# Shaping a minibinder for a bacterial HNH endonuclease

The target, a bacterial HNH endonuclease: MTTNYTNTFIAVAPDCPVVVAEAPPVTATPTVAALQFELISEHPYEMTSDEILFAVHAIRNSISEAERAVGWERFFAKDQACLRASPLGKRYGWGTHHDADGRVALHGIGTPEYDRLAYRTDITHKAAMRSSRA

The starting minibinder, 86 residues long: YYEDEDLEYLFSFKAEIKGYTVYLDLYREKDPDSGKPYYVTISNGSKSGSVMFSGSKENLSQDEVYDLIDDNWDLVWEYALEGKLQ

Predicted complex (target, then binder):
């Protein structure tokens, strides 16, 4: 299975509470969203959604380099939570752009690049999940 | 349950998960080009959160939805439930 999108911009959630993107909080034990933010912001357009999700899983479960191939197979044998469900787009104001190869970069609400991507007509548009239903 | 132009409602049930009594509502995205991910709303009757899982299966049973949430509880908590069920 895959969580990847291609040629897609995922806008922030309709009920995202911020008008300018914020880094997730720094905590003693990093949250999944904080790890995703660090990986994607340091490696723009280098990793697919699947690679990002697995990298966070590997960090949080201390999966060694030698174990990663087997760990990947086990991880993707089951359905996994998408980046659309992440607090990055739900709470902290980060859109994700998934390029033709499925590689991801963050673009924060309140920036010109976010707006340019949000108004492109040659790519697919989705939104991050709402945090609550009305 | 929730009505949305983009989501197909499938079913709801009540469950006990990790000591919480919750109501689970299962939906699936309608867009065939989306990969048709599953959307799960989790609520205690007053507050709710939601998560989305990539949908590899044609259908999920009630037990499979329970297992998906139970097996991924820490992530579900961080994504959807922290500050809602406490």
């Amino acid at each position: 299975m895959t969580t990847n999108y291609t040629n897609t911009f995922i806008a922030v959630a309709p009920d995202c509470p911020v008008v300018v993107a914020e880094a997730p909080p720094v905590t003693a034990t990093p949250t999944v969203a904080a790890l995703q933010f660090e990986l994607i912001s340091e490696h723009p357009y280098e990793m697919t959604s699947d690679e990002i999700l697995f990298a966070v899983h590997a960090i949080r479960n201390s999966i060694s380099e030698a174990e990663r191939a087997v760990g990947w197979e086990r991880f993707f044998a089951k359905d996994q939570a998408c980046l659309r469900a992440s607090p990055l787009g739900k709470r902290y104001g980060w859109g994700t752009h998934h390029d033709a190869d499925g590689r991801v970069a963050l673009h924060g609400i309140g920036t010109p690049e976010y707006d340019r991507l949000a108004y492109r007509t040659d790519i697919t548009h989705k939104a991050a999940m709402r945090s609550s239903r009305a | 349950y929730y009505e949305d132009e983009d989501l197909e409602y499938l079913f709801s049930f009540k469950a006990e998960i990790k000591g919480y009594t919750v109501y689970l509502d299962l939906y699936r995205e309608k867009d065939p080009d989306s990969g048709k991910p599953y959307y799960v709303t989790i609520s205690n009757g007053s507050k709710s959160g939601s998560v989305m899982f990539s949908g590899s299966k044609e259908n999920l049973s009630q037990d499979e939805v329970y297992d998906l949430i139970d097996d991924n509880w820490d992530l579900v908590w961080e994504y959807a439930l922290e500050g809602k069920l406490q």

The binder's fourth strand pairs with the target's backbone at Gln80 and Cys82. Its helix lies against target Val32, Ala81 and Pro87, while acidic binder side chains meet target Arg84, Lys126 and Arg133.

All structures and changes in binding described here are computed, and none has been measured. Each step makes one or two swaps in the current lead, the best design so far, and is ranked against it.

## The helix beside target Val32

What does E78K do in the binder's helix? The design ranks far worse and has no reliable docked structure. Binder Glu78 touches target Thr31, hydrogen-bonds to the Val32 backbone and forms a salt bridge with Arg60. Lysine cannot accept that hydrogen bond and probably brings the wrong charge.

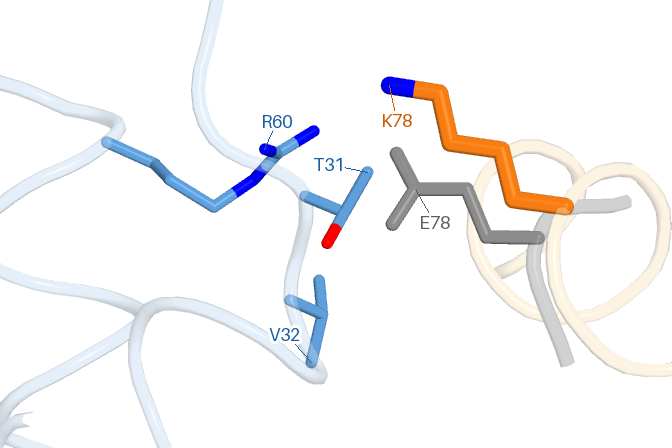
E78K beside target Thr31, Val32 and Arg60, with the old side chain gray, the new one orange and target residues blue. These views use one predicted model apiece and draw its polar contacts as dashes; the text counts only contacts that most of the models share.

How do the neighboring helix swaps E78M+Y79D fare? They rank far worse, again without a trustworthy complex. Binder Tyr79 rests against target Val32, Ala81, Ala85, Ser86 and Pro87 and hydrogen-bonds to Gln36. A short, charged aspartate seems ill suited to that largely nonpolar patch, but methionine also removes Glu78's polar bonds, so either could be responsible.

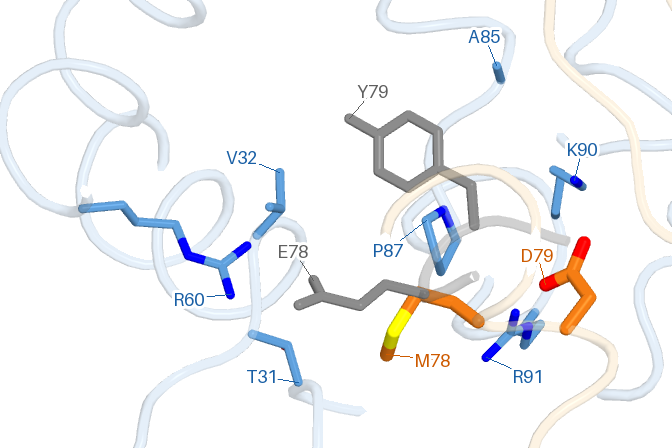
E78M+Y79D laid onto the earlier design's pose, near target Val32, Arg60 and Pro87.

## The sheet and its loops

What comes of P37K+S54A, in the third and fourth strands? The pair ranks better and becomes the current lead. Binder Pro37 only grazes the target, whereas Lys37 lies along target Thr3, Tyr5 and Cys82 and hydrogen-bonds to the Asn4 backbone. Binder Ala54 keeps the backbone bond to target Gln80 and adds contact with Thr3.

Elsewhere, binder Glu3 and Asp6 gain salt bridges, while Ser56 loses its bonds to target Asp79. Engaging the target's N-terminus plausibly helps, though neither swap can be credited alone.

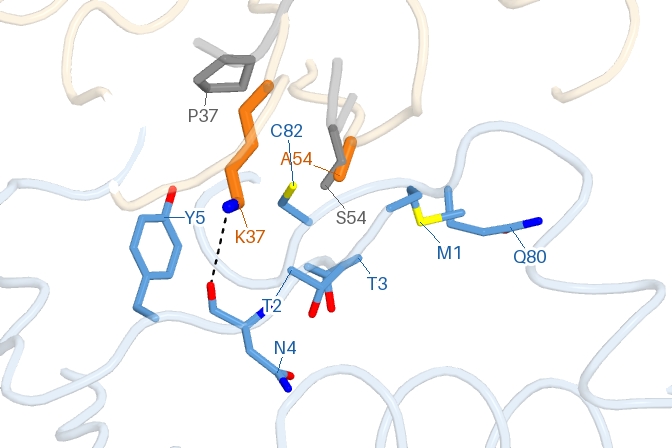
P37K+S54A with target Thr3, Asn4, Tyr5, Gln80 and Cys82.

And E29K+S34D, in the second strand and the following loop? This design ranks far worse, and its placement on the target is uncertain. In the current lead, both binder positions touch target Tyr5, and Glu29 forms salt bridges with target Arg84 and Lys126. Repulsion between Lys29 and those positive residues is a likely cause, although Asp34 may contribute.

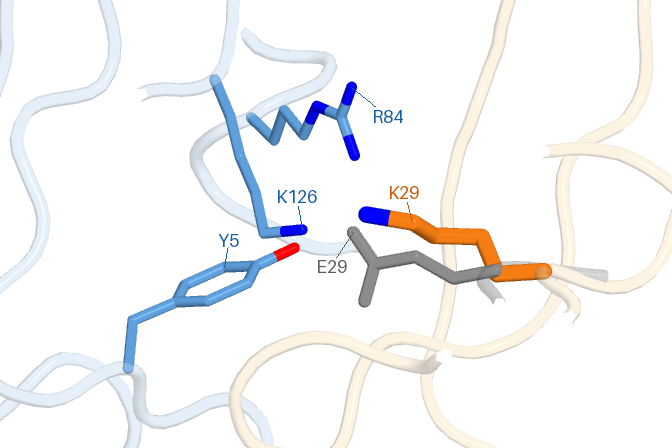
E29K laid onto the earlier design's pose, beside target Tyr5, Arg84 and Lys126.

Does S34N alone change anything in that loop? It ranks about the same and is not kept. Asparagine, another small polar residue, touches target Tyr5 as serine does. Binder Asp31 loses its salt bridge to target Lys126 at no evident cost.

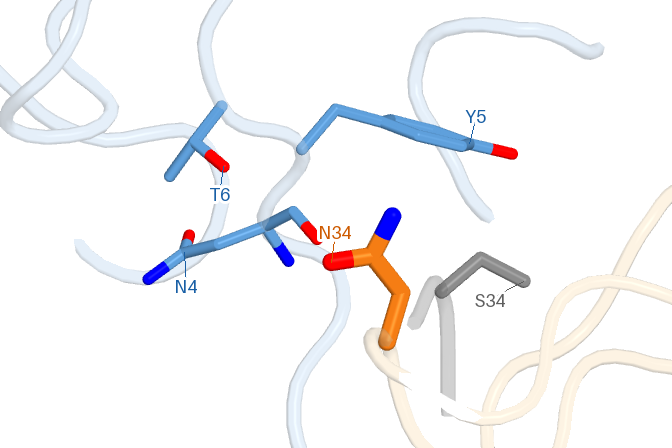
S34N beside target Asn4, Tyr5 and Thr6.

What about Y39E in the third strand? It ranks better and is carried forward. Binder Tyr39 leans on target Met129 and Arg133. Glutamate keeps the methionine contact and forms a salt bridge with the arginine, suggesting that a complementary charge serves this spot better than a ring.

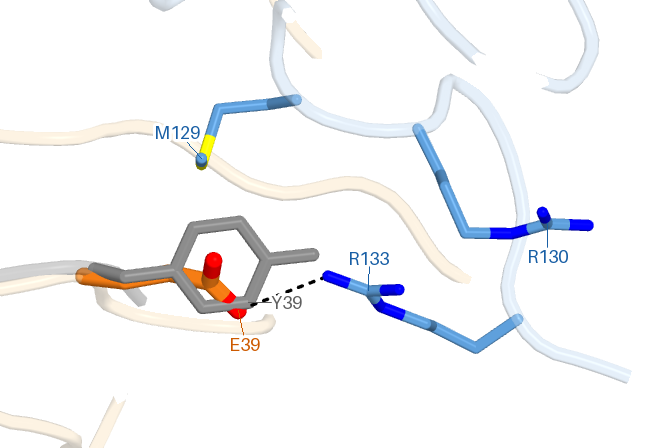
Y39E with target Met129, Arg130 and Arg133.

## Around target Ala81 and the paired strand

Where does S34A+L75E, a loop swap with a helix swap, place the design? It ranks worse. Binder position 34 still touches target Tyr5, and position 75 still touches target Ala81, so the contacts do not explain the drop. A charge against alanine's methyl group may be unfavorable, but the two swaps cannot be separated.

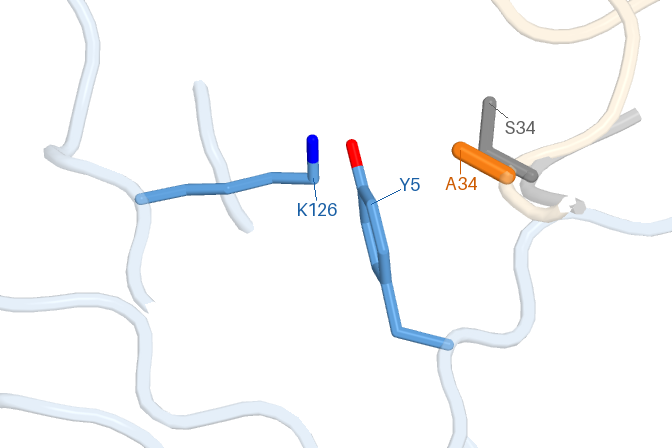
S34A with target Tyr5 and Lys126.

What happens with L75G in the helix? The result ranks far worse. Glycine gives up leucine's contact with target Ala81. Binder Glu78 also loses target Thr31 and its bond to the Ala33 backbone, although it regains the Arg60 salt bridge. Leucine probably both covers Ala81 and steadies the helix, which glycine tends to loosen.

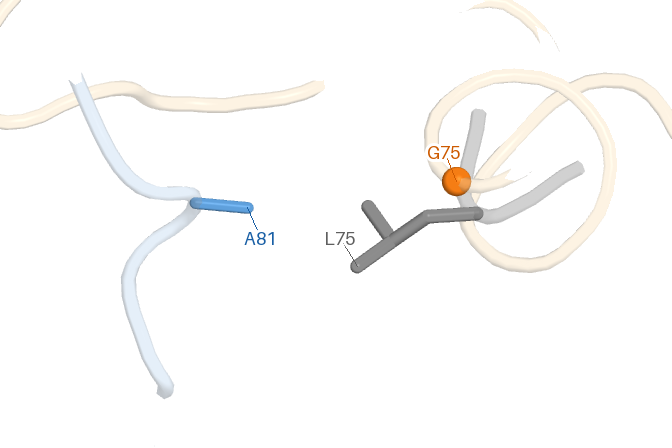
L75G opposite target Ala81.

How does the helix respond to E78D+Y79L? The pair ranks worse. In the current lead, binder Glu78 bonds to the backbone of target Val32 and Ala33, but the shorter aspartate makes no lasting contact. Leu79 keeps only target Pro87 and a backbone bond to Lys90, and binder Leu75 slips off target Ala81. Both replacements appear to lack the necessary reach.

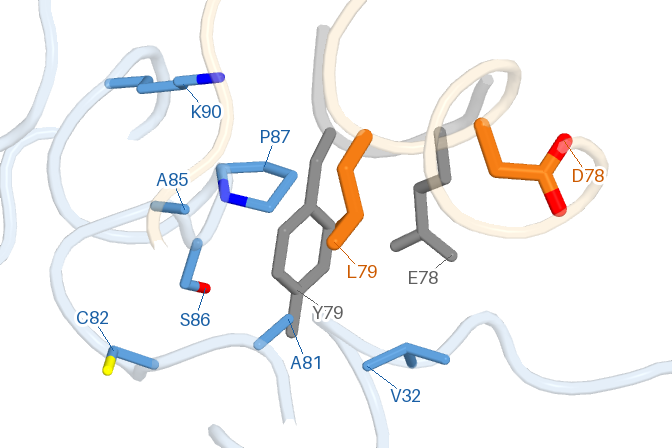
E78D+Y79L with target Val32, Ala81, Pro87 and Lys90.

What is the effect of A54P in the fourth strand? It ranks far worse. Proline touches more of the target, including Met1, Thr2 and Asp79, but the backbone bond to Gln80 disappears. Proline has no amide hydrogen to donate, so disrupted strand pairing is the likely cause. Binder Asp6 also loses its salt bridges.

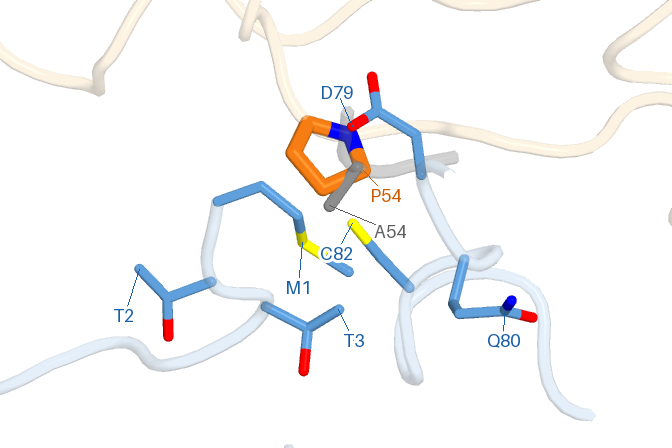
A54P among target Met1, Thr2, Thr3, Asp79, Gln80 and Cys82.

What follows from Y2R+F53R, in the binder's N-terminal loop and fourth strand? The design ranks far worse, with no dependable binding arrangement. Binder Tyr2 contacts target Arg133, and Phe53 covers target Asp79, Gln80 and Ala81. Arginine could be repelled at the first spot or fit poorly at the second, and their shares are unknown.

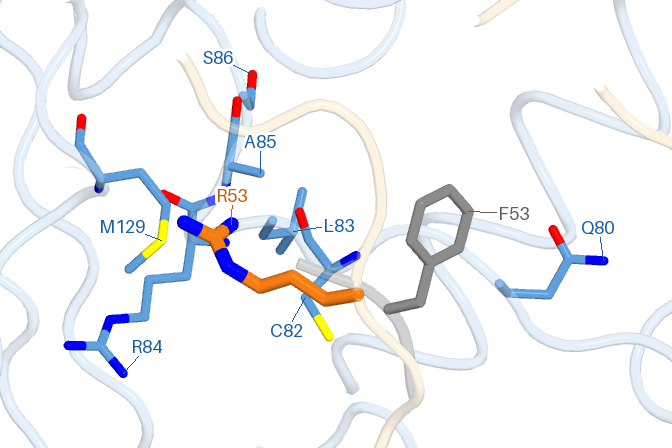
F53R laid onto the earlier design's pose, near target Gln80, Cys82, Arg84 and Met129.

How do the helix swaps L75A+A80G compare? They rank worse. Binder Ala75 no longer reaches target Ala81, and binder Glu78 shifts as it does with L75G. Binder position 80 only brushes target Lys90, before and after. The pattern supports a need for nonpolar bulk at 75, though Gly80 may also loosen the helix.

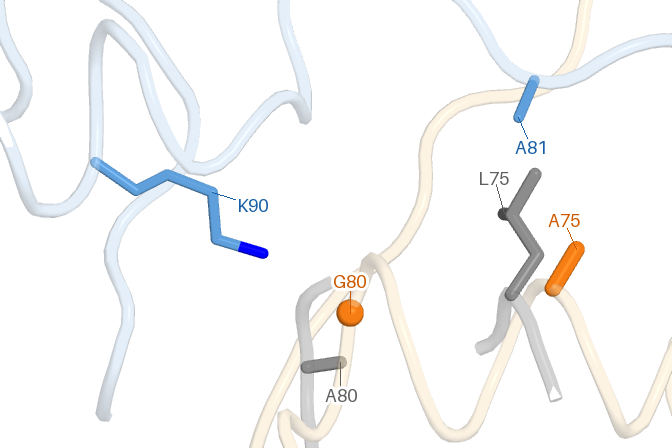
L75A+A80G with target Ala81 and Lys90.

## Across the sheet, loop and helix

What does E29Q+E78D bring to the second strand and helix? It ranks far worse. Neutral binder Gln29 loses the salt bridges to target Arg84 and Lys126 and the hydrogen bond to Tyr5, and binder Asp6 loses its bridges too. Binder Asp78 keeps just the bond to the target Val32 backbone. Charge at 29 and length at 78 may both matter.

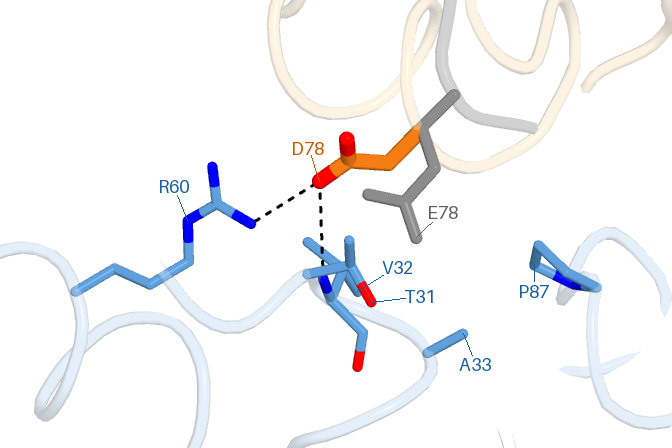
E78D with target Thr31, Val32, Ala33 and Arg60.

And A54Q in the fourth strand? It ranks about the same, so alanine stays. Glutamine adds contact with target Met1 and Thr2 while preserving the backbone bond to Gln80. Binder Asp6 loses its salt bridges here as well, which suggests that proline's problem lies mainly in the backbone.

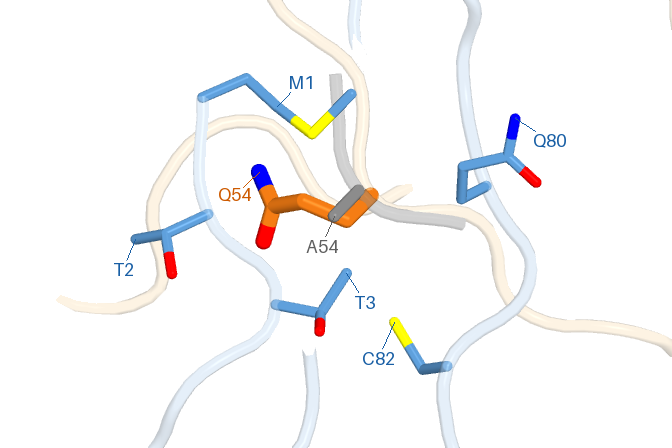
A54Q with target Met1, Thr2, Thr3, Gln80 and Cys82.

What does the loop pair S34N+G35S do? It ranks better and becomes the current lead. Binder Asn34 still touches target Tyr5, and neither glycine nor serine at 35 holds a target contact. Binder Asp31 loses target Lys126, and binder Lys37 loses target Cys82, so the contacts offer no explanation. Since S34N alone makes no difference in an earlier lead, Ser35 may help by restraining the loop, alone or with Asn34.

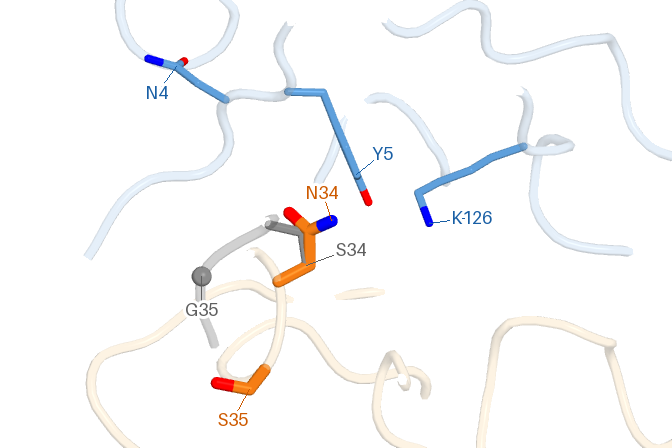
S34N+G35S near target Asn4, Tyr5 and Lys126.

How does E39D+A54L fare in the third and fourth strands? The pair ranks far worse. Binder Asp39 retains target Met129 and the Arg133 salt bridge, while Leu54 keeps the Gln80 backbone bond and reaches target Met1 and Thr2. Binder Tyr38 loses a hydrogen bond to target Asp79, but other contacts appear, leaving the size of the drop unexplained.

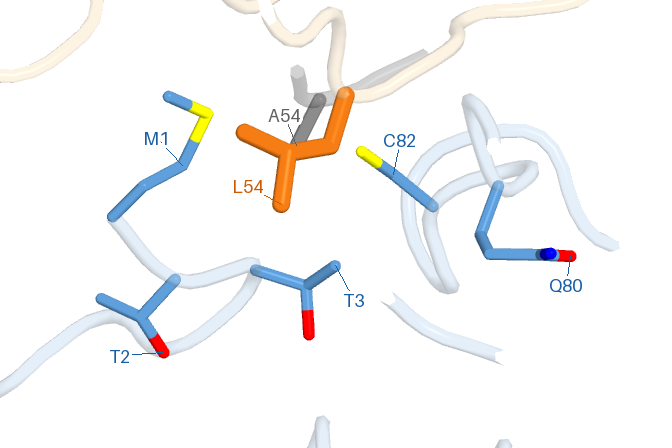
A54L with target Met1, Thr2, Thr3, Gln80 and Cys82.

What does Y79H do in the helix? It ranks far worse. Histidine keeps target Val32, Pro87 and the backbone bond to Lys90, but loses Ala81, Ala85, Ser86 and the hydrogen bond to Gln36. Its smaller, more polar ring apparently cannot fill the space that tyrosine occupies.

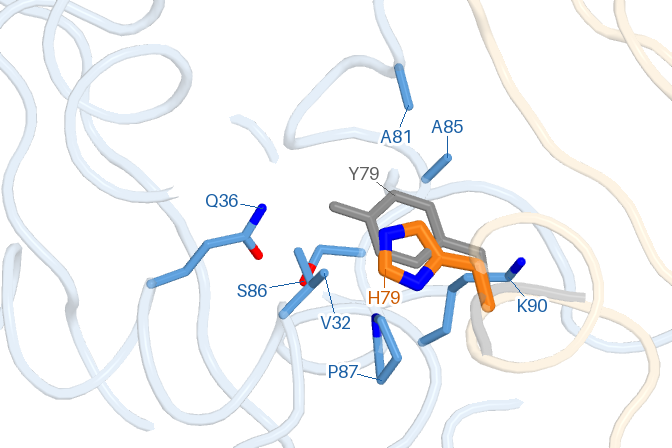
Y79H with target Val32, Gln36, Ala81, Ala85, Ser86, Pro87 and Lys90.

## The resulting interface

The best design carries S34N+G35S+P37K+Y39E+S54A. It ranks far better than the start, and its interface is predicted with confidence.

Its sequence: YYEDEDLEYLFSFKAEIKGYTVYLDLYREKDPDNSKKYEVTISNGSKSGSVMFAGSKENLSQDEVYDLIDDNWDLVWEYALEGKLQ

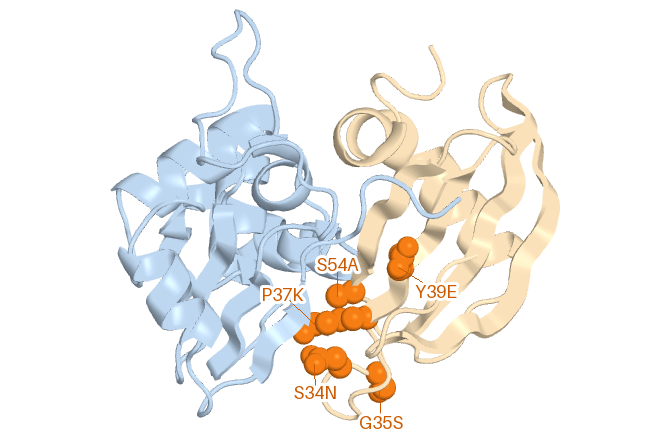
The whole final complex, with the target pale blue, the binder pale orange and the side chains that differ from the start as orange spheres.

## What this target wants

In the binder's helix, the predictions favor tyrosine at 79 to fill the patch around target Val32 and Pro87 and bond to Gln36. They also favor leucine at 75 against target Ala81, and glutamate at 78, long enough to reach the target backbone at Val32 and Ala33.

In the sheet, they favor intact backbone pairing from binder Met52 and Ala54 to target Cys82 and Gln80, with Phe53 between them. Glutamate suits binder position 29, facing target Arg84 and Lys126, and position 39, facing Arg133. Binder Lys37 along the target's N-terminus and the Asn34 and Ser35 loop are also favored, though each gain comes from a paired swap.

The predictions argue against positive charges opposite the target's basic residues, proline at binder position 54, and smaller side chains at 75, 78 or 79. Touching more target residues does not by itself improve predicted binding.